# Designing a minibinder against a Rossellomorea GGDEF domain-containing protein

The target is a GGDEF domain-containing protein from Rossellomorea.

Target sequence: MKEKVDRELVILANQDDLTGVLNRRAFTRSAEEFVRHNEKGMQHSFLLFDVDHFKQINDTYGHLAGDQVLQDMSTTIQGQLTDKDLFGRYGGDEFAILLVDKGIEASNRFTEQLISSLHSTKSTVPYQVSIGITTFETSTLEELYACCDEALYEAKKAGRNQFKRW

Starting minibinder: SPSRRWSARALRLAEAFRDRQASSFDDPEEREAFLAFLERLRGRPPELFFAFHGAFRMGGPEGFREFRRAFDAAE

Structure prediction before any mutation:
Amino acid sequence: MKEKVDRELVILANQDDLTGVLNRRAFTRSAEEFVRHNEKGMQHSFLLFDVDHFKQINDTYGHLAGDQVLQDMSTTIQGQLTDKDLFGRYGGDEFAILLVDKGIEASNRFTEQLISSLHSTKSTVPYQVSIGITTFETSTLEELYACCDEALYEAKKAGRNQFKRW
Amino acid sequence: SPSRRWSARALRLAEAFRDRQASSFDDPEEREAFLAFLERLRGRPPELFFAFHGAFRMGGPEGFREFRRAFDAAE
């Protein structure tokens, strides 16, 4: 009983209440720890993404529909991750993934499949995402975020519903 | 260990950020101050630029003013 309550408190402190993925604080802490201690010689990839036109979805279909989009997206993506990967919500419609042991080609394939799976979801409100990617062996979370944010901007400039690499 | 030098990748990132965000300022004098501040960061470790990038993404021009104030106070 005490152990079960302690586990529930840890979940509440670390998880986003809407989607169940890591909240921003927990994702940041885990990603920083990973980057600081990761094994040399292995490539990993960082993804930053958001829902295209999310404000318009909320304005057109209501806030509950927007929440359902984020939940559907999160559930679909979680089914494609390994237990080593990190998946978190920064806030609003912005999300991040750290893909462990996936270099350039593997992360391209993952990201193509991610986008394709979201196109075929059974959500009543259709939605798309734009994604910024970078691949690294040694870096800092701040650098990864900056690279991916600029790549995400380029994906949006290029027409959305796609990824760009930095 | 963190890099103390600007790689070609970090330099391209800083240029892209400059070009993207310079239009965020309505006031030409503040835009010039922003551009000048980016040049000051080029004389420092790139980790300070990455921190500034995050602060600006969060707060826009207000994030610039706050970051610059803290940066100036630390000198």

All structures and binding effects described here are computed predictions, not measurements.

## The first and third helices

The first variant combines L13F and R57Q. Leu13, on the binder's first helix, rests against the target's Ala146, Cys147, Glu150 and Trp166, while Arg57, on its third, lies along Tyr145 and forms a salt bridge with Asp149. Predicted binding is much weaker than for the starting design, and no reliable pose emerges. The ring may crowd the leucine's site, and glutamine gives up the charge, but the two effects cannot be separated.

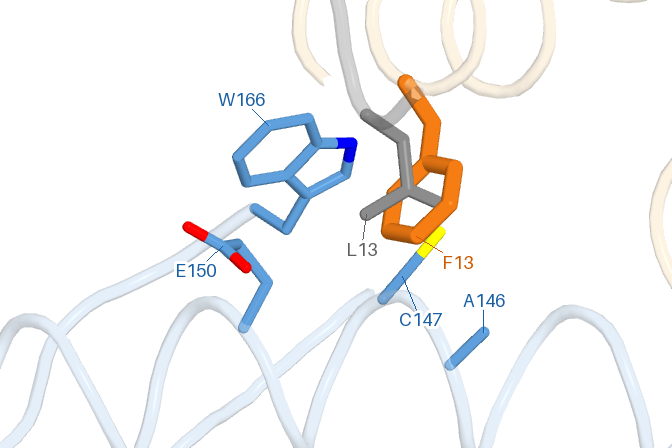
L13F near Ala146, Cys147, Glu150 and Trp166, with the old side chain gray, the new one orange and target residues blue. The close-ups each come from a single predicted structure, whose polar contacts are dashed; the discussion ignores those that don't recur across predictions.

Next come L13A, R20A and E47R. Alongside Leu13, these replace Arg20, which pairs with the target's Asp149 and Glu150 and leans on Tyr153, and Glu47, which grazes Glu142. The result is a large predicted loss, without a convincing complex. Two alanines plausibly strip too much contact from the first helix.

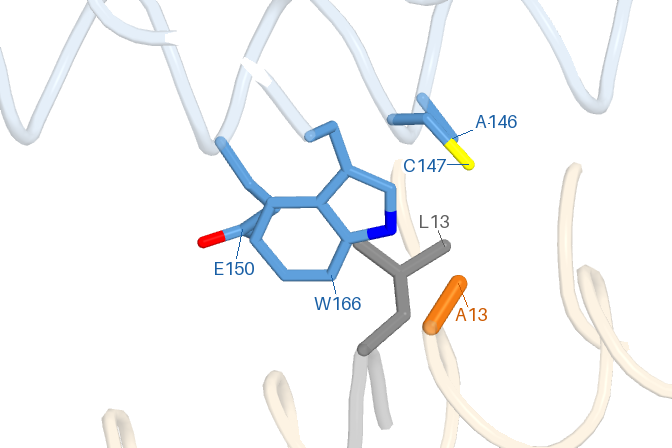
L13A beside the target's Ala146, Cys147, Glu150 and Trp166.

R9K and F17P alter the same helix, where Arg9 hydrogen-bonds to the target's Thr134 and Phe17 only brushes Glu150. The pair is predicted to be harmful. Lys9 keeps the hydrogen bond and reaches Trp166, and Pro17 sits against Glu150, but Arg20 loses its bridge to Asp149. Proline cannot donate a backbone hydrogen bond, so it may distort the helix.

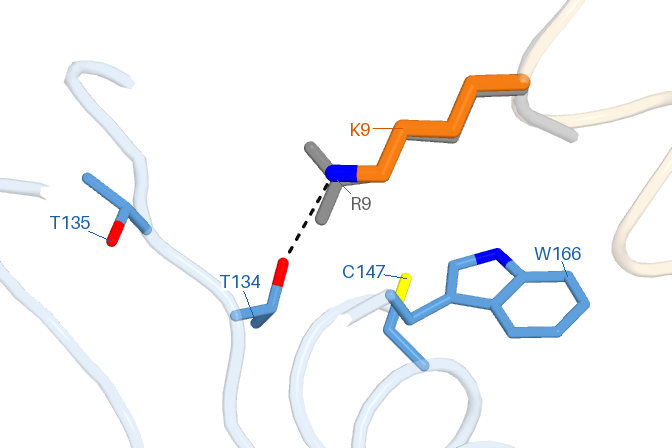
R9K with the target's Thr134, Thr135, Cys147 and Trp166.

R20H replaces the arginine that bridges to Asp149 and Glu150, and F50Y adds a hydroxyl to a binder ring lying on the target's Glu142 and Glu143. Predicted binding is weaker. His20 retains Tyr153 and hydrogen-bonds to Glu150 and Glu154, Tyr50 hydrogen-bonds to Glu143, and binder Arg9 gains bonds to Glu143 and the Trp166 backbone. These additions may not make up for Arg20's salt bridges, though the contacts give no clear explanation.

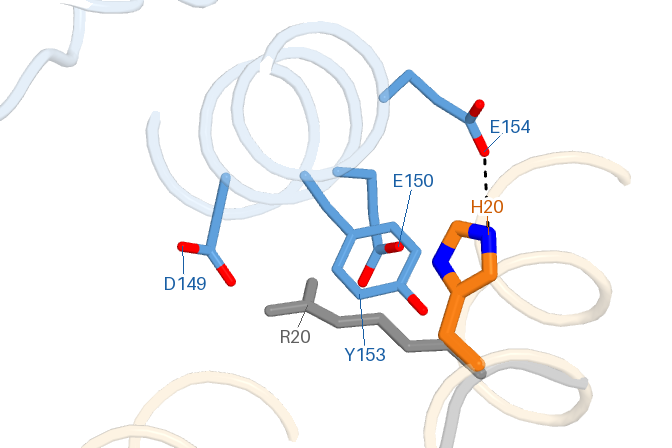
R20H among the target's Asp149, Glu150, Tyr153 and Glu154.

## The rim and the surface around Tyr145

F17N and E47Y change two binder residues that only skim the target, at Glu150 and Glu142 respectively. Together they are predicted to be severely damaging, and the binder finds no dependable pose. Such light contacts do not explain this; perhaps Phe17 supports the binder's own fold.

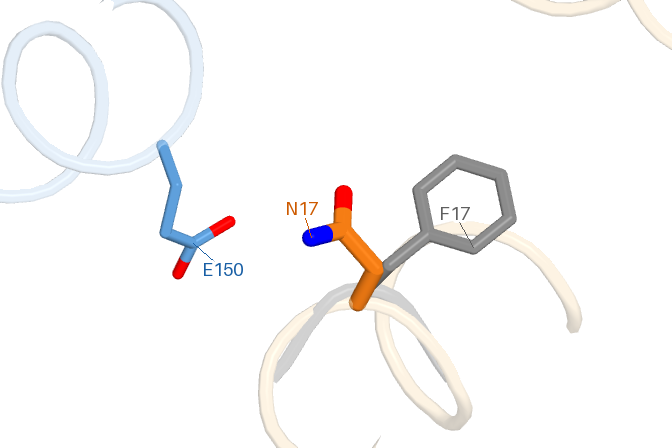
F17N next to the target's Glu150.

R4H, in a binder loop, and F71L, in the fourth helix, replace residues with no lasting hold on the target. They are predicted to be harmless, with no real gain. Neither new side chain engages the target, which probably explains the indifference. The starting design remains the incumbent.

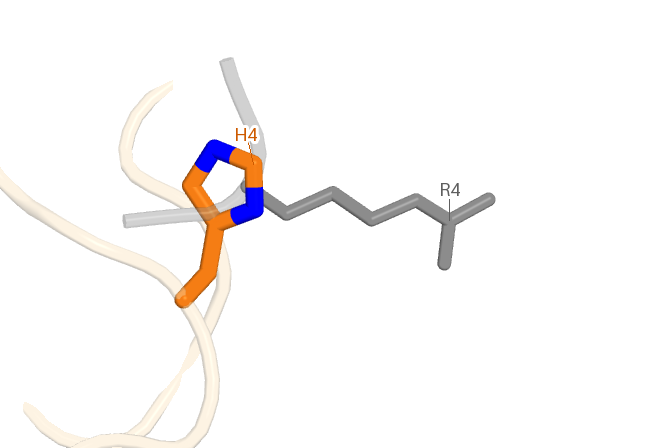
R4H, with no target residue close enough to draw.

A51S and G54F both fall on the third helix, where Ala51 just reaches the target's Glu142 and Gly54 makes no steady contact. This brings a predicted gain, and the variant becomes the incumbent. Ser51 hydrogen-bonds to Glu142, and Phe54 settles against Tyr90 and Tyr145. Elsewhere on the binder, His53 now meets Tyr145 and Arg9 pairs with Glu143. Covering two tyrosines with an aromatic ring is an appealing explanation, although the serine may share the credit.

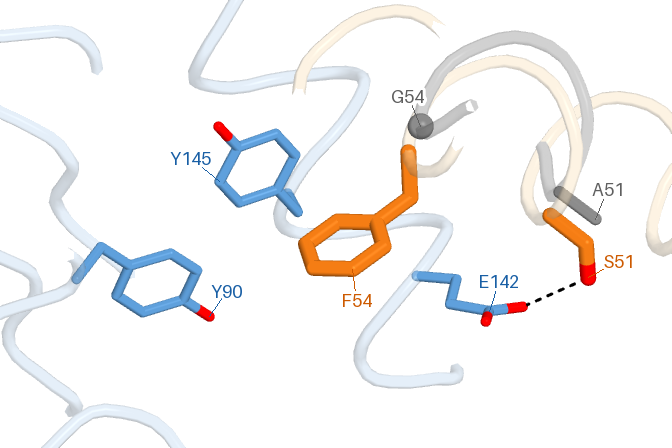
G54F and A51S facing the target's Tyr90, Glu142 and Tyr145.

## The Ala146 patch and its acidic neighbors

L13I reshapes the binder residue covering Ala146, Cys147, Glu150 and Trp166. With it, R57L removes an arginine that lies on Tyr145 and, in the incumbent, bridges to both Glu94 and Asp149. Predicted binding is far weaker. Ile13 keeps only Cys147 and Trp166, and Leu57 merely touches Asp149. Binder Phe50 picks up Ala146, but both newly acquired contacts of Arg9 and His53 disappear. Branching close to the backbone seems to fit poorly at 13, and leucine at 57 leaves the carboxylates without that partner.

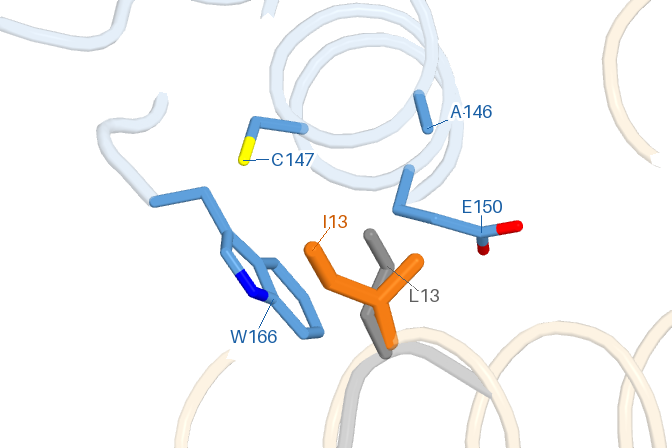
L13I against the target's Ala146, Cys147, Glu150 and Trp166.

The next variant carries A10V, R20T and L48D. Binder Ala10 and Leu48 make no steady target contact, whereas Arg20 holds Asp149, Glu150 and Tyr153. The combination is predicted to be advantageous, and all three mutations are carried forward. Thr20 keeps only Tyr153, while Val10 and Asp48 stay off the target. Binder Arg9 lets go of Thr134 and Glu143, and Ala16 of Trp166, but the third helix gains: Phe50 reaches Ala146, His53 hydrogen-bonds to Asp149, and Phe54 meets Leu141. Better seating of that helix may outweigh the losses, though its cause is unclear. Arg20's salt bridges are evidently dispensable here.

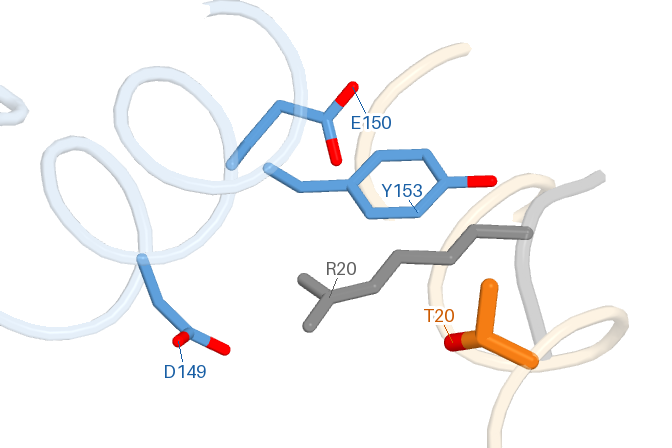
R20T beside the target's Asp149, Glu150 and Tyr153.

S51F and R57W put large rings in place of binder Ser51, now only brushing Glu142, and Arg57, with its bridges to Glu94 and Asp149. A large predicted loss follows, with no trustworthy pose. Both rings would face acidic side chains without offering a positive charge, and their bulk may obstruct the third helix.

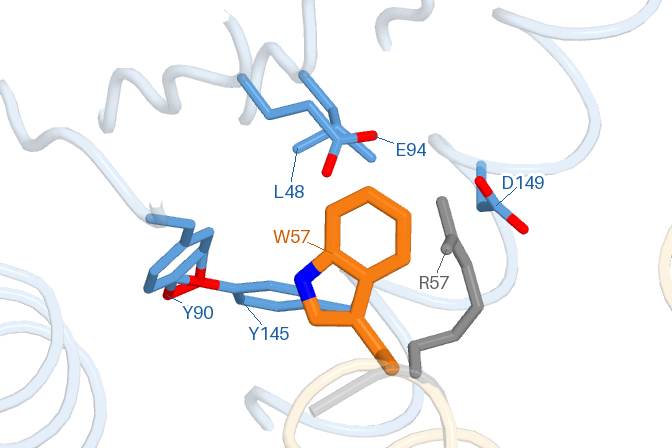
R57W among the target's Leu48, Tyr90, Glu94, Tyr145 and Asp149.

A16M enlarges a binder residue that grazes Glu150, while F50E replaces the ring spread over Glu142, Glu143 and Ala146. These mutations are predicted to be very harmful, and the complex is no longer modelled with confidence. Repulsion between Glu50 and the two target glutamates is a likely cause, though methionine could also crowd the interface.

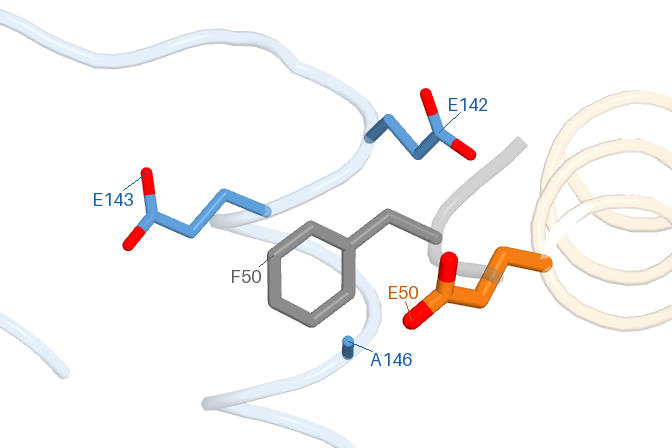
F50E opposite the target's Glu142, Glu143 and Ala146.

R9M, L13Y and R57K arrive together. Binder Arg9 now rests on Trp166, Leu13 occupies its patch around Ala146 and Cys147, and Arg57 spans Glu94, Tyr145 and Asp149. Predicted binding is again much weaker. Met9 keeps Trp166, and Lys57 keeps Tyr145 and Asp149 but loses Glu94. Tyr13 shifts toward Asp149, Glu150 and Tyr153, hydrogen-bonding to the aspartate and abandoning Ala146, Cys147 and Trp166. That displacement suggests the ring is too large for the leucine's site.

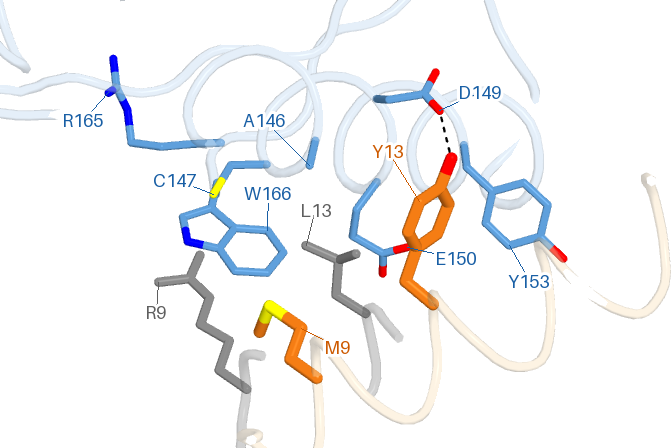
L13Y and R9M near the target's Ala146, Cys147, Asp149, Glu150, Tyr153 and Trp166.

## The face of the third helix

F50Y returns, now with H53F. Binder Phe50 covers Glu142, Glu143 and Ala146, while His53 sits against Tyr145 and Ala146 and hydrogen-bonds to Asp149. The pair is predicted to be strongly damaging, leaving no credible pose. Tyr50 still allowed a defined complex earlier, so suspicion falls on Phe53, which is bulkier than histidine and offers the aspartate no polar group.

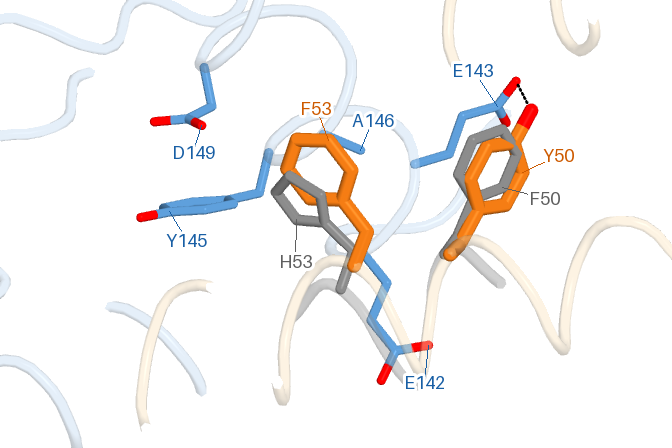
H53F and F50Y with the target's Glu142, Glu143, Tyr145, Ala146 and Asp149.

Another variant brings R9Y, F54R and M58R. Binder Arg9 touches Trp166, and Phe54 nestles among Thr28, Tyr90, Leu141, Glu142 and Tyr145. Met58 lies on Arg24, Tyr90 and Tyr145, with a backbone hydrogen bond to Arg24. The predicted loss is large, and the binder's placement becomes uncertain. Two positive charges probably suit this largely hydrophobic patch badly, especially beside the target's Arg24, though Tyr9 may contribute.

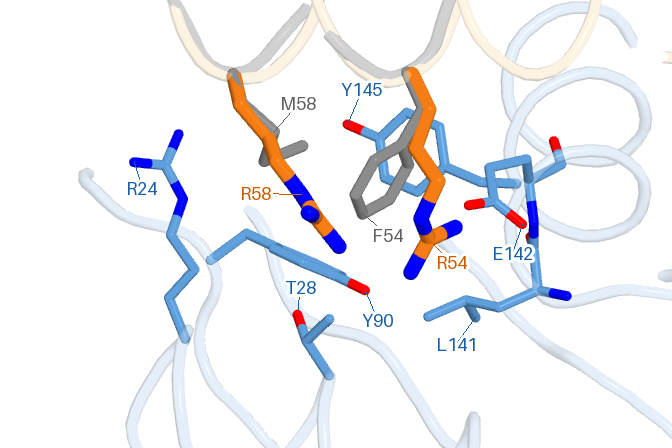
F54R and M58R laid onto the earlier design's pose, near the target's Arg24, Thr28, Tyr90, Leu141, Glu142 and Tyr145.

## Around Glu150 and Glu142

P2L, A16S and T20R change a binder loop residue with no steady contact, an alanine skimming Glu150, and the threonine resting on Tyr153. Predicted binding is stronger, making this the new incumbent. Ser16 hydrogen-bonds to Glu150, and the restored Arg20 bridges to Asp149 and Glu150 while retaining Tyr153. Leu2 stays off the target, and binder His53 loses its hydrogen bond to Asp149. Better pairing with the acidic residues plausibly drives the gain, although no mutation is tested alone.

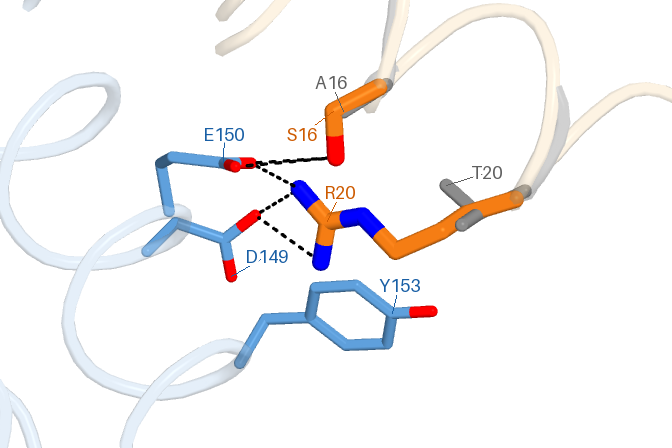
T20R and A16S facing the target's Asp149, Glu150 and Tyr153.

F50Y, S51T and R57K are conservative swaps of the binder's ring on Glu142, Glu143 and Ala146, its serine bonded to Glu142, and its arginine bridging Glu94 and Asp149. They are predicted to be tolerated, with no clear change, so the incumbent stays. Tyr50 preserves the packing, Thr51 only grazes Glu142, and Lys57 holds Tyr145 and Asp149 without Glu94. A ring at 50 and a positive charge at 57 appear sufficient. This also points toward Tyr50's and Lys57's companion mutations as the causes of their earlier losses.

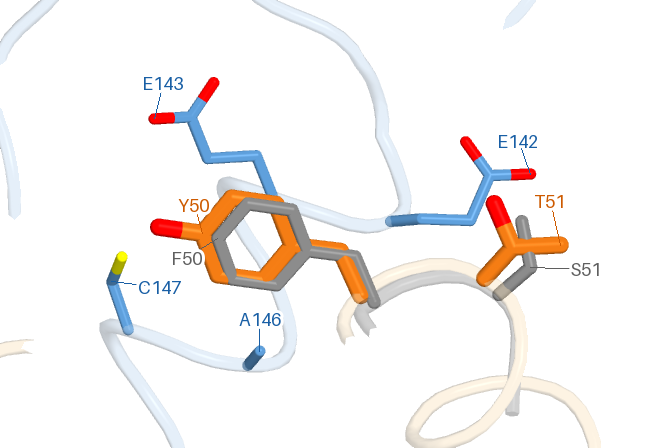
F50Y and S51T beside the target's Glu142, Glu143, Ala146 and Cys147.

## What the target wants

The best design carries P2L, A10V, A16S, L48D, A51S and G54F, with Arg20 restored. Its interface is confidently modelled, and its predicted binding is much stronger than at the start.

Final sequence: SLSRRWSARVLRLAESFRDRQASSFDDPEEREAFLAFLERLRGRPPEDFFSFHFAFRMGGPEGFREFRRAFDAAE

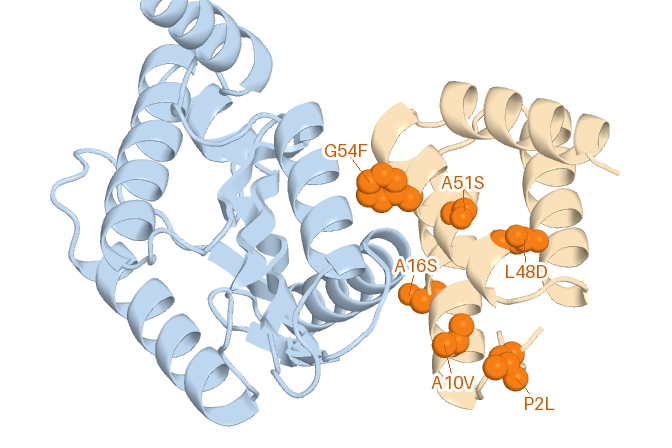
The final complex, with the target pale blue, the binder pale orange and side chains that differ from the start as orange spheres.

On the binder's first helix, the predictions favor leucine at 13 against Ala146, Cys147 and Trp166; every variant replacing it fares far worse, though always with other mutations present. Arg9 rests on Trp166, a small hydrogen-bond donor at 16 suits Glu150, and arginine at 20 complements Asp149 and Glu150 without being indispensable.

On the third helix, they favor phenylalanine or tyrosine at 50, a small polar residue at 51 beside Glu142, and histidine at 53. Hydrophobic Phe54 and Met58 cover the target's Tyr90 and Tyr145, while arginine or lysine at 57 pairs with Asp149.

The predictions argue against proline or asparagine at 17, an acid at 50, a neutral residue at 57, bulky nonpolar rings at 51 or 53, and positive charges at 54 and 58. Each of those warnings rests on mutations made in combination.